# A minibinder against a BON domain-containing protein

A methionine on a target loop marks this site, its flexible, nonpolar side chain lying against two of the binder's helices. The target is a BON domain-containing protein from Pseudomonadota, possibly just one domain of it, and the binder has 89 residues.

Target sequence: MLAKDVMSVGVMSVKSDATILDTAALMVRLGVSALPVLDGDGLMLGIVTEADLMPFAALEPAPNGSAGGVLRSRRVTEVMTRDVISVEEDTPLKDIVALMTAKNIKRVPVRRGKAIVGMLSRMDLMRAIAIQGGATETRPLVAEDKDLRATVFHALRGRSWSNAMNFDVAVDRGDVHLWGVISSEEEHLAYRKAAEAVPGVKSVVSHMHVSGIIVPARS

Starting binder: MEKKKLTEEQKKELEKYLEKLAKKYPEIRKEIGEEQFEILQAIQGGDVDDALRVIKKVQQKVIEKSKNPGQANKFFANLVHKLLKLLNQ

Predicted structure:
């Protein structure tokens, strides 16, 4: 397996002149906890995270918008992490695991040349382990699996009932793996049935977890 | 976060900006191909979250095989930035 086989493709990024307000809004609307920050050439300058923005959540409401002024004037570059370690998209997964372990890093941007094309997290590694643990032989992923993954992911994510937190899909030779936190067994069954209905799906393996705690639903 | 809709003026402004980006990044416009129409339809629908979903979908498809991934990142980051600025006016 290579980085490009297991990474989250198409990581949405922010400009270096983005305000803290706009960056926080984008994180919320996309449901992500981290965004790459681009320089003027479209290359990654750093990464901004929820943790970087948390101090600004404590700002008191200001008369006449003074607190809003800070959120609109402070730039993401003032709070982001610089000097981010990254890997090429053709890097073998075992080398990425070794790198992340040796450097104690939680996520690694994936590059094609100098440009970011994806992100690989510890969760992506856990999913890769789960897939390999079901296999009797080591084998490379096939090109059809990438197309099937994208089809399944978007088909399920577009459904009105699809409210899973941290939803993701992986495919291994037509065997579809689902991840996410869901609110009910009815929602779980809906995910399984919808995935099974996609042409080219051989089987569905669910790693989804039904929370016993009230899970926020989309209104 | 409250459900947001684009006004007709905001839709026109965002469409004009998309045309500006297409002229500035012609190789990316070529790589987007017909999916440009999907972005335009999402803008016309006015639902901000739907527009972001479609933009992200098109970005993912472009980035997967792009020979210009840096320029693609700039294109989509600029488009999203403009969308957010319009909402905050």
């Amino acid at each position: 397996m290579l980085a490009k086989d297991v990474m989250s493709v198409g990581v949405m990024s922010v400009k270096s002149d983005a305000t803290i307000l706009d960056t926080a809004a984008l994180m919320v609307r996309l449901g992500v906890s981290a965004l790459p920050v681009l320089d003027g050439d479209g290359l990654m300058l750093g990464i901004v995270t929820e943790a970087d923005l948390m101090p600004f959540a404590a700002l008191e409401p200001a008369p006449n918008g003074s607190a809003g002024g800070v959120l609109r004037s402070r730039r993401v570059t003032e709070v982001m992490t610089r000097d981010v370690i990254s890997v090429e998209e053709d890097t073998p997964l075992k080398d990425i695991v070794a790198l992340m372990t040796a450097k104690n890093i939680k996520r690694v941007p994936v590059r094609r040349g100098k440009a970011i094309v994806g992100m690989l997290s510890r969760m992506d590694l856990m999913r890769a382990i789960a897939i390999q643990g079901g296999a009797t032989e080591t084998r490379p992923l096939v090109a059809e699996d990438k197309d099937l993954r994208a089809t399944v992911f978007h088909a399920l994510r577009g459904r009105s009932w699809s409210n899973a937190m941290n939803f993701d899909v992986a495919v291994d030779r037509g065997d579809v793996h689902l991840w996410g936190v869901i609110s009910s067994e009815e929602e779980h069954l809906a995910y399984r049935k919808a995935a099974e209905a996609v042409p080219g799906v051989k089987s569905v393996v669910s790693h989804m977890h039904v929370s016993g705690i009230i899970v926020p639903a989309r209104s | 976060m409250e459900k947001k809709k684009l006004t007709e003026e905001q839709k026109k402004e965002l469409e004009k900006y998309l045309e500006k980006l297409a002229k500035k990044y012609p190789e990316i416009r070529k790589e987007i191909g017909e999916e440009q129409f999907e972005i335009l339809q999402a803008i016309q629908g006015g639902d901000v979250d739907d527009a972001l979903r479609v933009i992200k979908k098109v970005q993912q498809k472009v980035i997967e095989k792009s020979k210009n991934p840096g320029q693609a990142n700039k294109f989509f980051a600029n488009l999203v930035h403009k969308l957010l600025k319009l909402l905050n006016q």

The structures and every change in binding come from computation, and none has been checked by measurement.

That methionine is M12. Binder helix 4 runs from the target's L26 and R29 past M12 to R112, while helix 5 reaches target residues 40 to 42, K15 and D22. Each variant is built on and compared with the template, the best design so far.

## The two contact helices

The first variant combines L to E at position 52 with E to K at position 64, and predicted affinity falls sharply. No reliable binding pose emerges. In the template, L52 rests against the target's L26 and R29, and E64 hydrogen-bonds through its backbone to target R112. Putting a charge beside a leucine could be costly, as could bringing lysine near arginine, but the edits cannot be separated here.

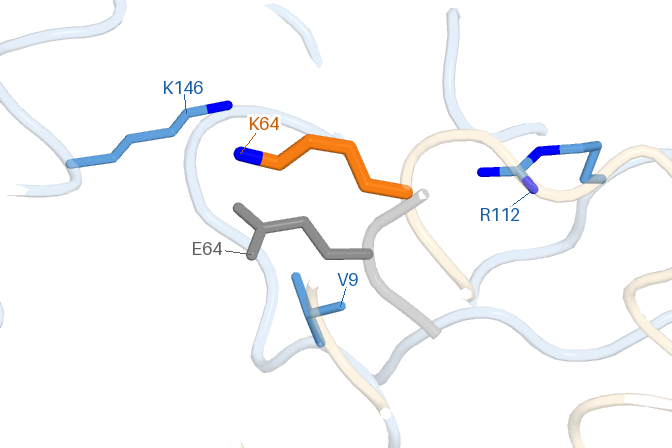
E to K at position 64 near target V9, R112 and K146, with the old side chain gray, the new one orange and target residues blue. Only one of the repeated predictions is pictured each time, with dashes for its possible hydrogen bonds; some don't hold up in repeat predictions, and the text doesn't count them.

With P to Y at position 69 and K to H at position 74, the predicted effect is strongly negative. Y69 keeps the proline's contacts with target R112, A115 and V117 and adds a hydrogen bond to R112. H74, however, only grazes the loop where lysine bonded to the backbone of target G40. Binder E64 and S66 also lose their backbone bonds to R112, suggesting that the new bond comes at the expense of the surrounding fit.

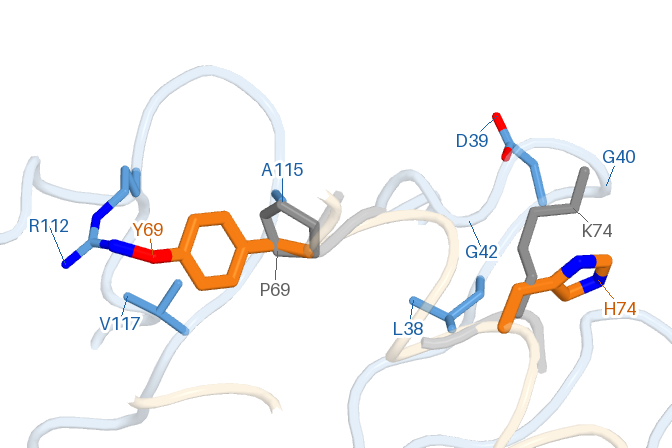
P to Y at position 69 and K to H at position 74, with target residues including G40, R112, A115 and V117.

Predicted affinity falls with N to D at position 78 and V to M at position 80. D78 turns a hydrogen bond with target K15 into a salt bridge, and M80 extends the valine's contacts with target M12 and L26 to L30. Both look reasonable, and although binder P69 loses touch with R112, the contacts do not clearly explain the decline.

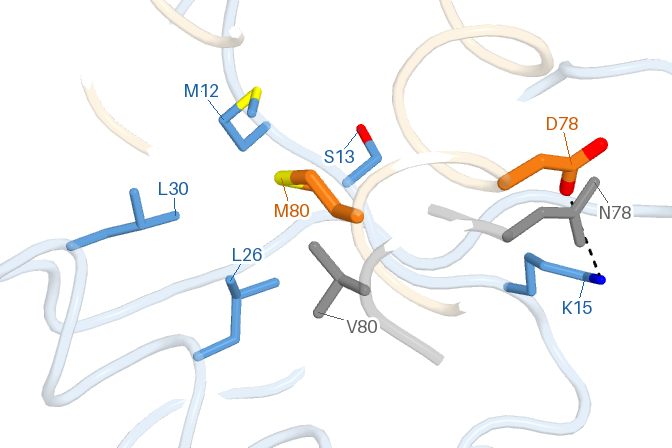
N to D at position 78 and V to M at position 80, with target M12, S13, K15, L26 and L30.

Pairing D to A at position 49 with Q to R at position 59 has a large negative predicted effect. The binder cannot be placed with confidence. Alanine cannot make D49's salt bridge to target R29, and arginine brings a charge where Q59 lay against target M12 and bonded to the V11 backbone. Either could be responsible.

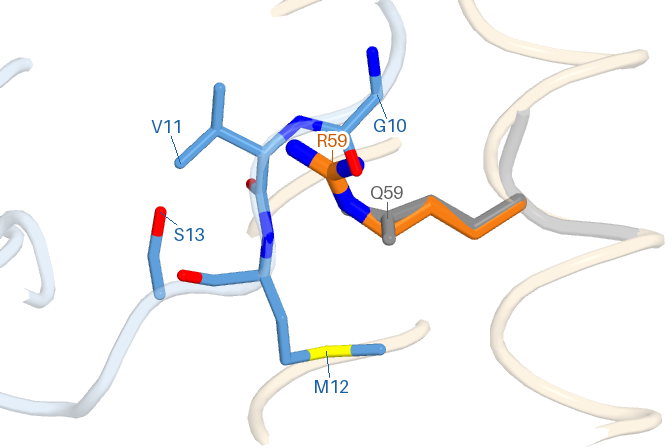
Q to R at position 59, laid onto the template's pose beside target G10, V11, M12 and S13.

## Around the target's R29

E to S at position 2 leaves predicted affinity about the same. The glutamate had no steady target contact, whereas serine makes a backbone hydrogen bond to target R29. A bond from a presumably mobile terminus may be worth little, and the template stays.

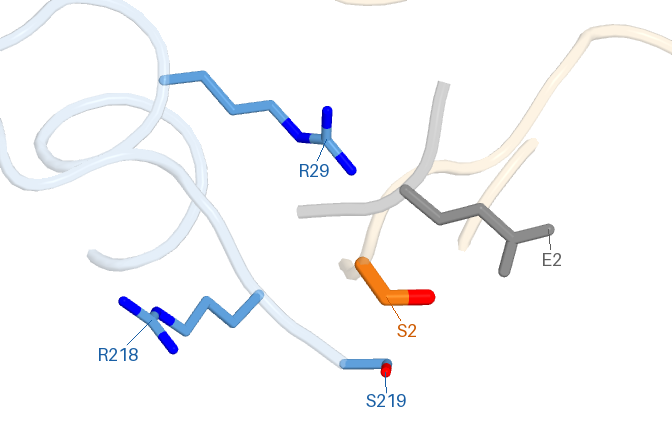
E to S at position 2, with target R29, R218 and S219.

For L to N at position 52 alone, the predicted effect is strongly negative. Again there is no dependable pose, and this time one edit suffices. Leucine covers target L26 and lies along R29, whose side chain is largely hydrocarbon. The shorter, polar asparagine probably cannot replace that nonpolar surface, and it also suits helices less well.

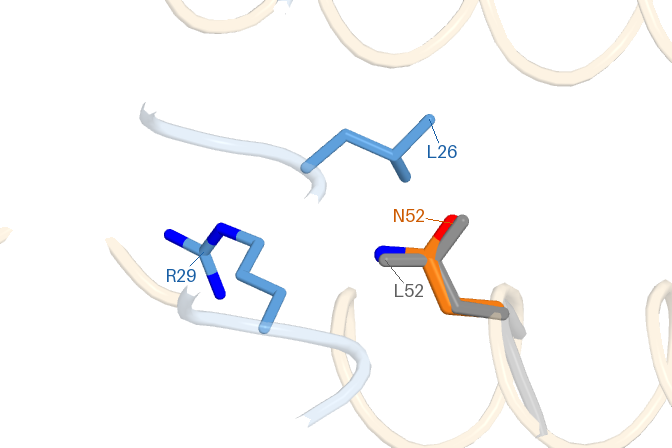
L to N at position 52, laid onto the template's pose beside target L26 and R29.

## The rim of the interface

When M to Q at position 1 joins Q to W at position 60, predicted affinity falls. Position 1 goes from no steady contact to brushing target R29. Q60 only skimmed the target, while tryptophan lies against its V9, A143, K146 and D147. Binder P69 loses contact with R112, so the large ring may shift the fit, though that is uncertain.

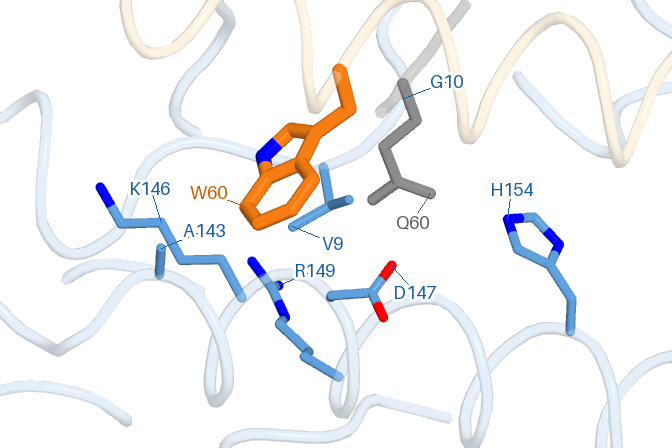
Q to W at position 60, with target residues including V9, A143, K146 and D147.

The predicted effect of N to R at position 88 is neutral. A hydrogen bond to target D22 becomes a salt bridge, but at the end of helix 5, water probably competes well for both charges. The edit is not kept.

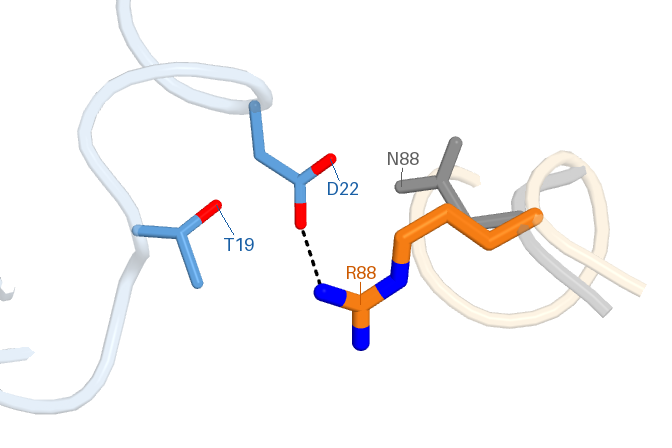
N to R at position 88 beside target T19 and D22, with the old binder laid onto the new pose.

## Helix 4 and the N-terminus

Next come L to Q at position 52 and E to D at position 64, and predicted affinity falls steeply. The model finds no trustworthy pose. Aspartate keeps the charge at 64, though it could disturb the helix end that bonds to target R112. The simpler reading is that another polar residue, even one comfortable in helices, cannot replace leucine against target L26.

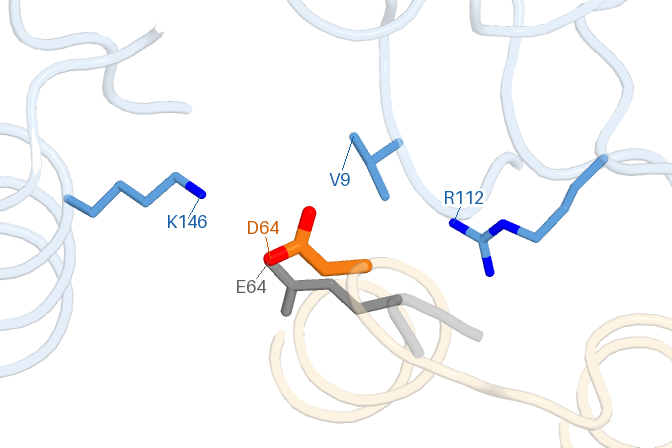
E to D at position 64, with target V9, R112 and K146.

E to K at position 2 with K to M at position 57 brings no appreciable predicted change. Position 2 has no steady partner either way. M57 settles against target R149 and A150, where lysine only grazed H154, but this outlying patch appears to offer little.

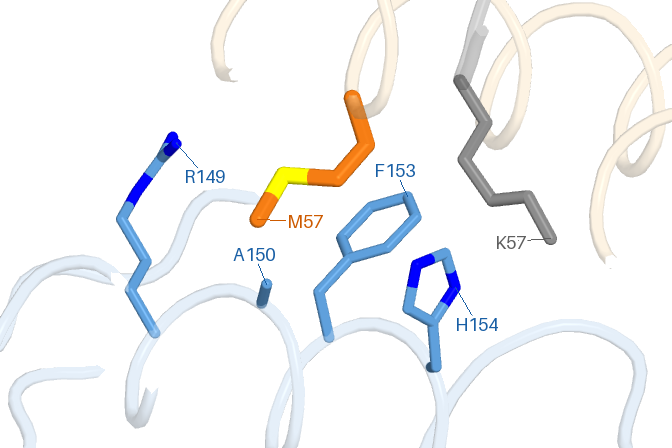
K to M at position 57, with target R149, A150, F153 and H154.

Predicted affinity also holds level for M to F at position 1 and K to D at position 65. Neither residue at position 1 engages the target steadily, and aspartate, like lysine, only brushes target R112, perhaps too lightly for charge to matter. Binder K3 gains a backbone bond to target R29. The template is still the starting design.

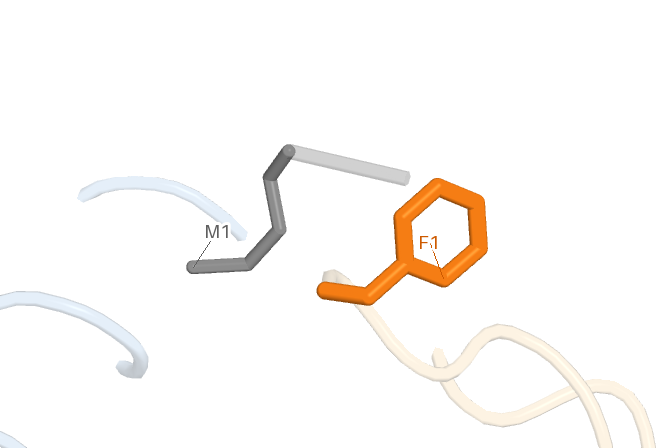
M to F at position 1, with the old binder laid onto the new pose and no target residue close enough to draw.

## Along helix 5

With N to S at position 78 and L to I at position 84, predicted affinity rises. Serine gives up the hydrogen bond to target K15, and isoleucine keeps leucine's contacts with target D22 and L26. Binder K74, H81 and N88 gain contacts with target G40, A18 and L21 respectively, while K56 loses M12. Helix 5 may be seating better, though neither edit can be credited alone. Both enter the template.

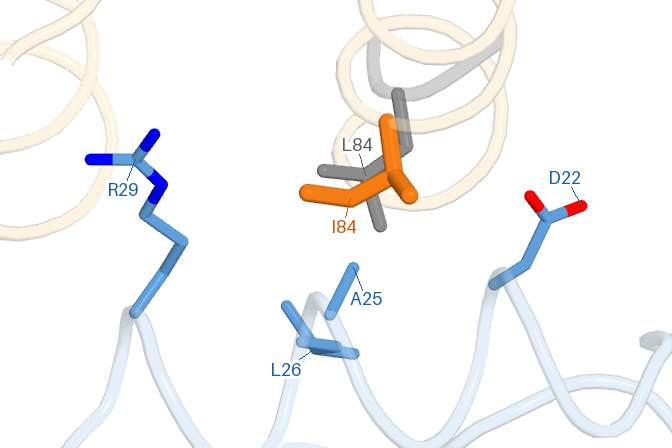
L to I at position 84, with target D22, A25, L26 and R29.

G to A at position 70 has a positive predicted effect. Glycine only skimmed target D41, G42 and A115, whereas alanine's methyl group rests on G42. It plausibly fills a small gap while steadying the helix. Binder M1 also picks up contact with target R29, and A70 is carried forward.

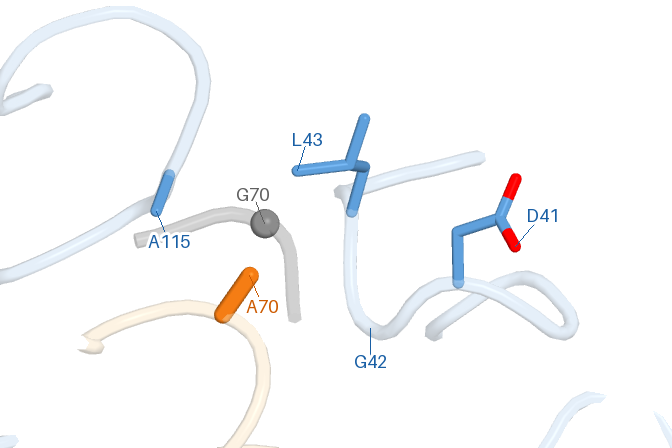
G to A at position 70, with target D41, G42, L43 and A115.

After N to A at position 88, predicted affinity is essentially unchanged. Asparagine touched target L21 and hydrogen-bonded to D22 and, through its backbone, to R72. Alanine holds none of these, but binder K85 forms a salt bridge with D22, which may compensate. The template keeps N88.

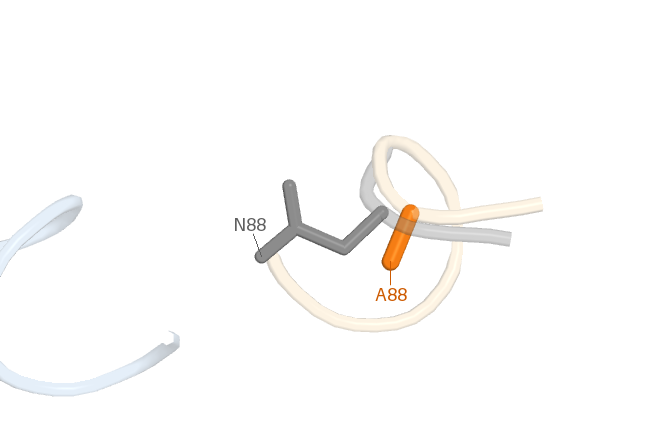
N to A at position 88, with the old binder laid onto the new pose and no target residue near enough to show.

## The target's loops and R112

The predicted effect is negative for I to W at position 63 with S to K at position 66. Tryptophan keeps target V117 and trades G10 for V9, but loses isoleucine's backbone bond to R112. K66 retains serine's backbone bond while placing a positive charge close to that arginine. Binder E64 also loses its bond to R112, and A70 leaves target G42. Crowding and repulsion are both plausible causes.

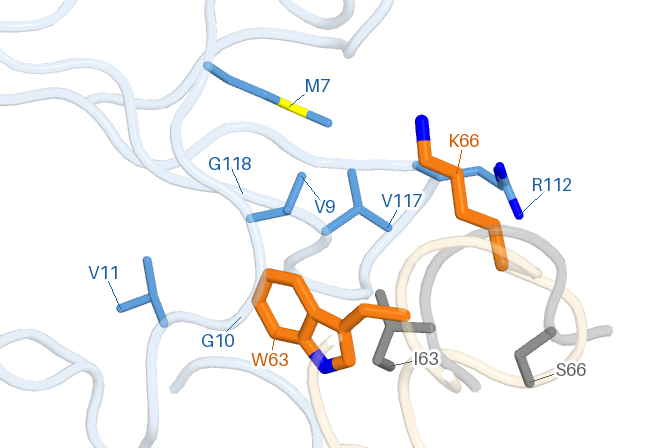
I to W at position 63 and S to K at position 66, with target residues including V9, G10, R112 and V117.

Q to F at position 59 comes with H to Q at position 81, and predicted affinity rises. Phenylalanine gives up the hydrogen bond to the target's V11 backbone and lies across G10, V11 and M12, a surface suited to a nonpolar ring. Histidine touched target K15, D17 and A18; glutamine stays against K15 and A18 and hydrogen-bonds to D17 and the K15 backbone. Binder S78 gains contact with K15, while M1, I63 and P69 each shed a contact. Either edit could drive the gain, and both are kept.

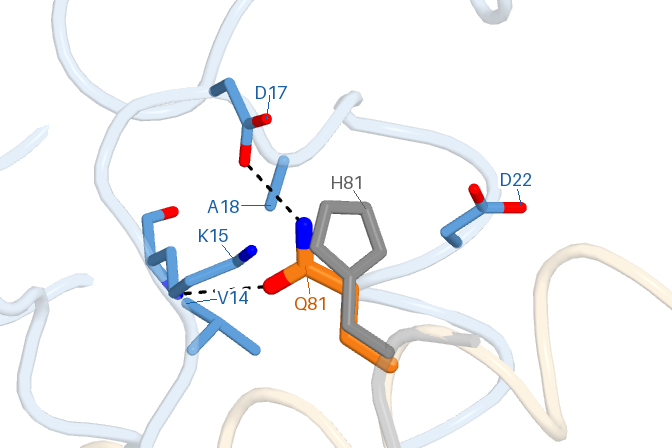
H to Q at position 81, with target V14, K15, D17, A18 and D22.

## The whole interface

That variant is the best overall, carrying F59, A70, S78, Q81 and I84. Its modelled interface is confident, and its predicted affinity is far above the start's.

Final binder: MEKKKLTEEQKKELEKYLEKLAKKYPEIRKEIGEEQFEILQAIQGGDVDDALRVIKKVFQKVIEKSKNPAQANKFFASLVQKLIKLLNQ

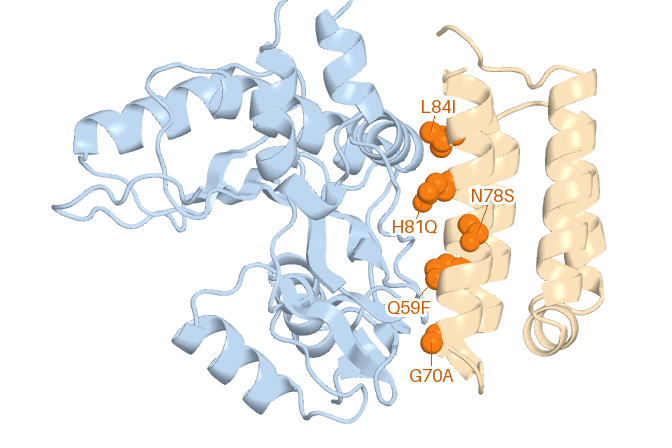
The final complex, with the target pale blue, the binder pale orange and side chains that differ from the start as orange spheres.

The predictions favor nonpolar side chains over the target's hydrophobic patches: leucine at binder position 52 by R29 and L26, and alanine at 70 against G42, each tested alone. F59, V80 and I84 continue that pattern over target M12 and L26, with less direct support.

The favored polar arrangement has binder D49 paired with target R29, K74 bonded to the G40 backbone, and a small S78 and hydrogen-bonding Q81 beside K15. Binder residues 63, 64 and 66 offer their backbones to target R112. Positions 1, 2, 57, 65 and 88 appear tolerant.

Above all, the predictions argue against polar residues at 52. More tentatively, since these edits came in pairs, they discourage large aromatics at 60, 63 and 69 and added positive charge at 59, 64 and 66.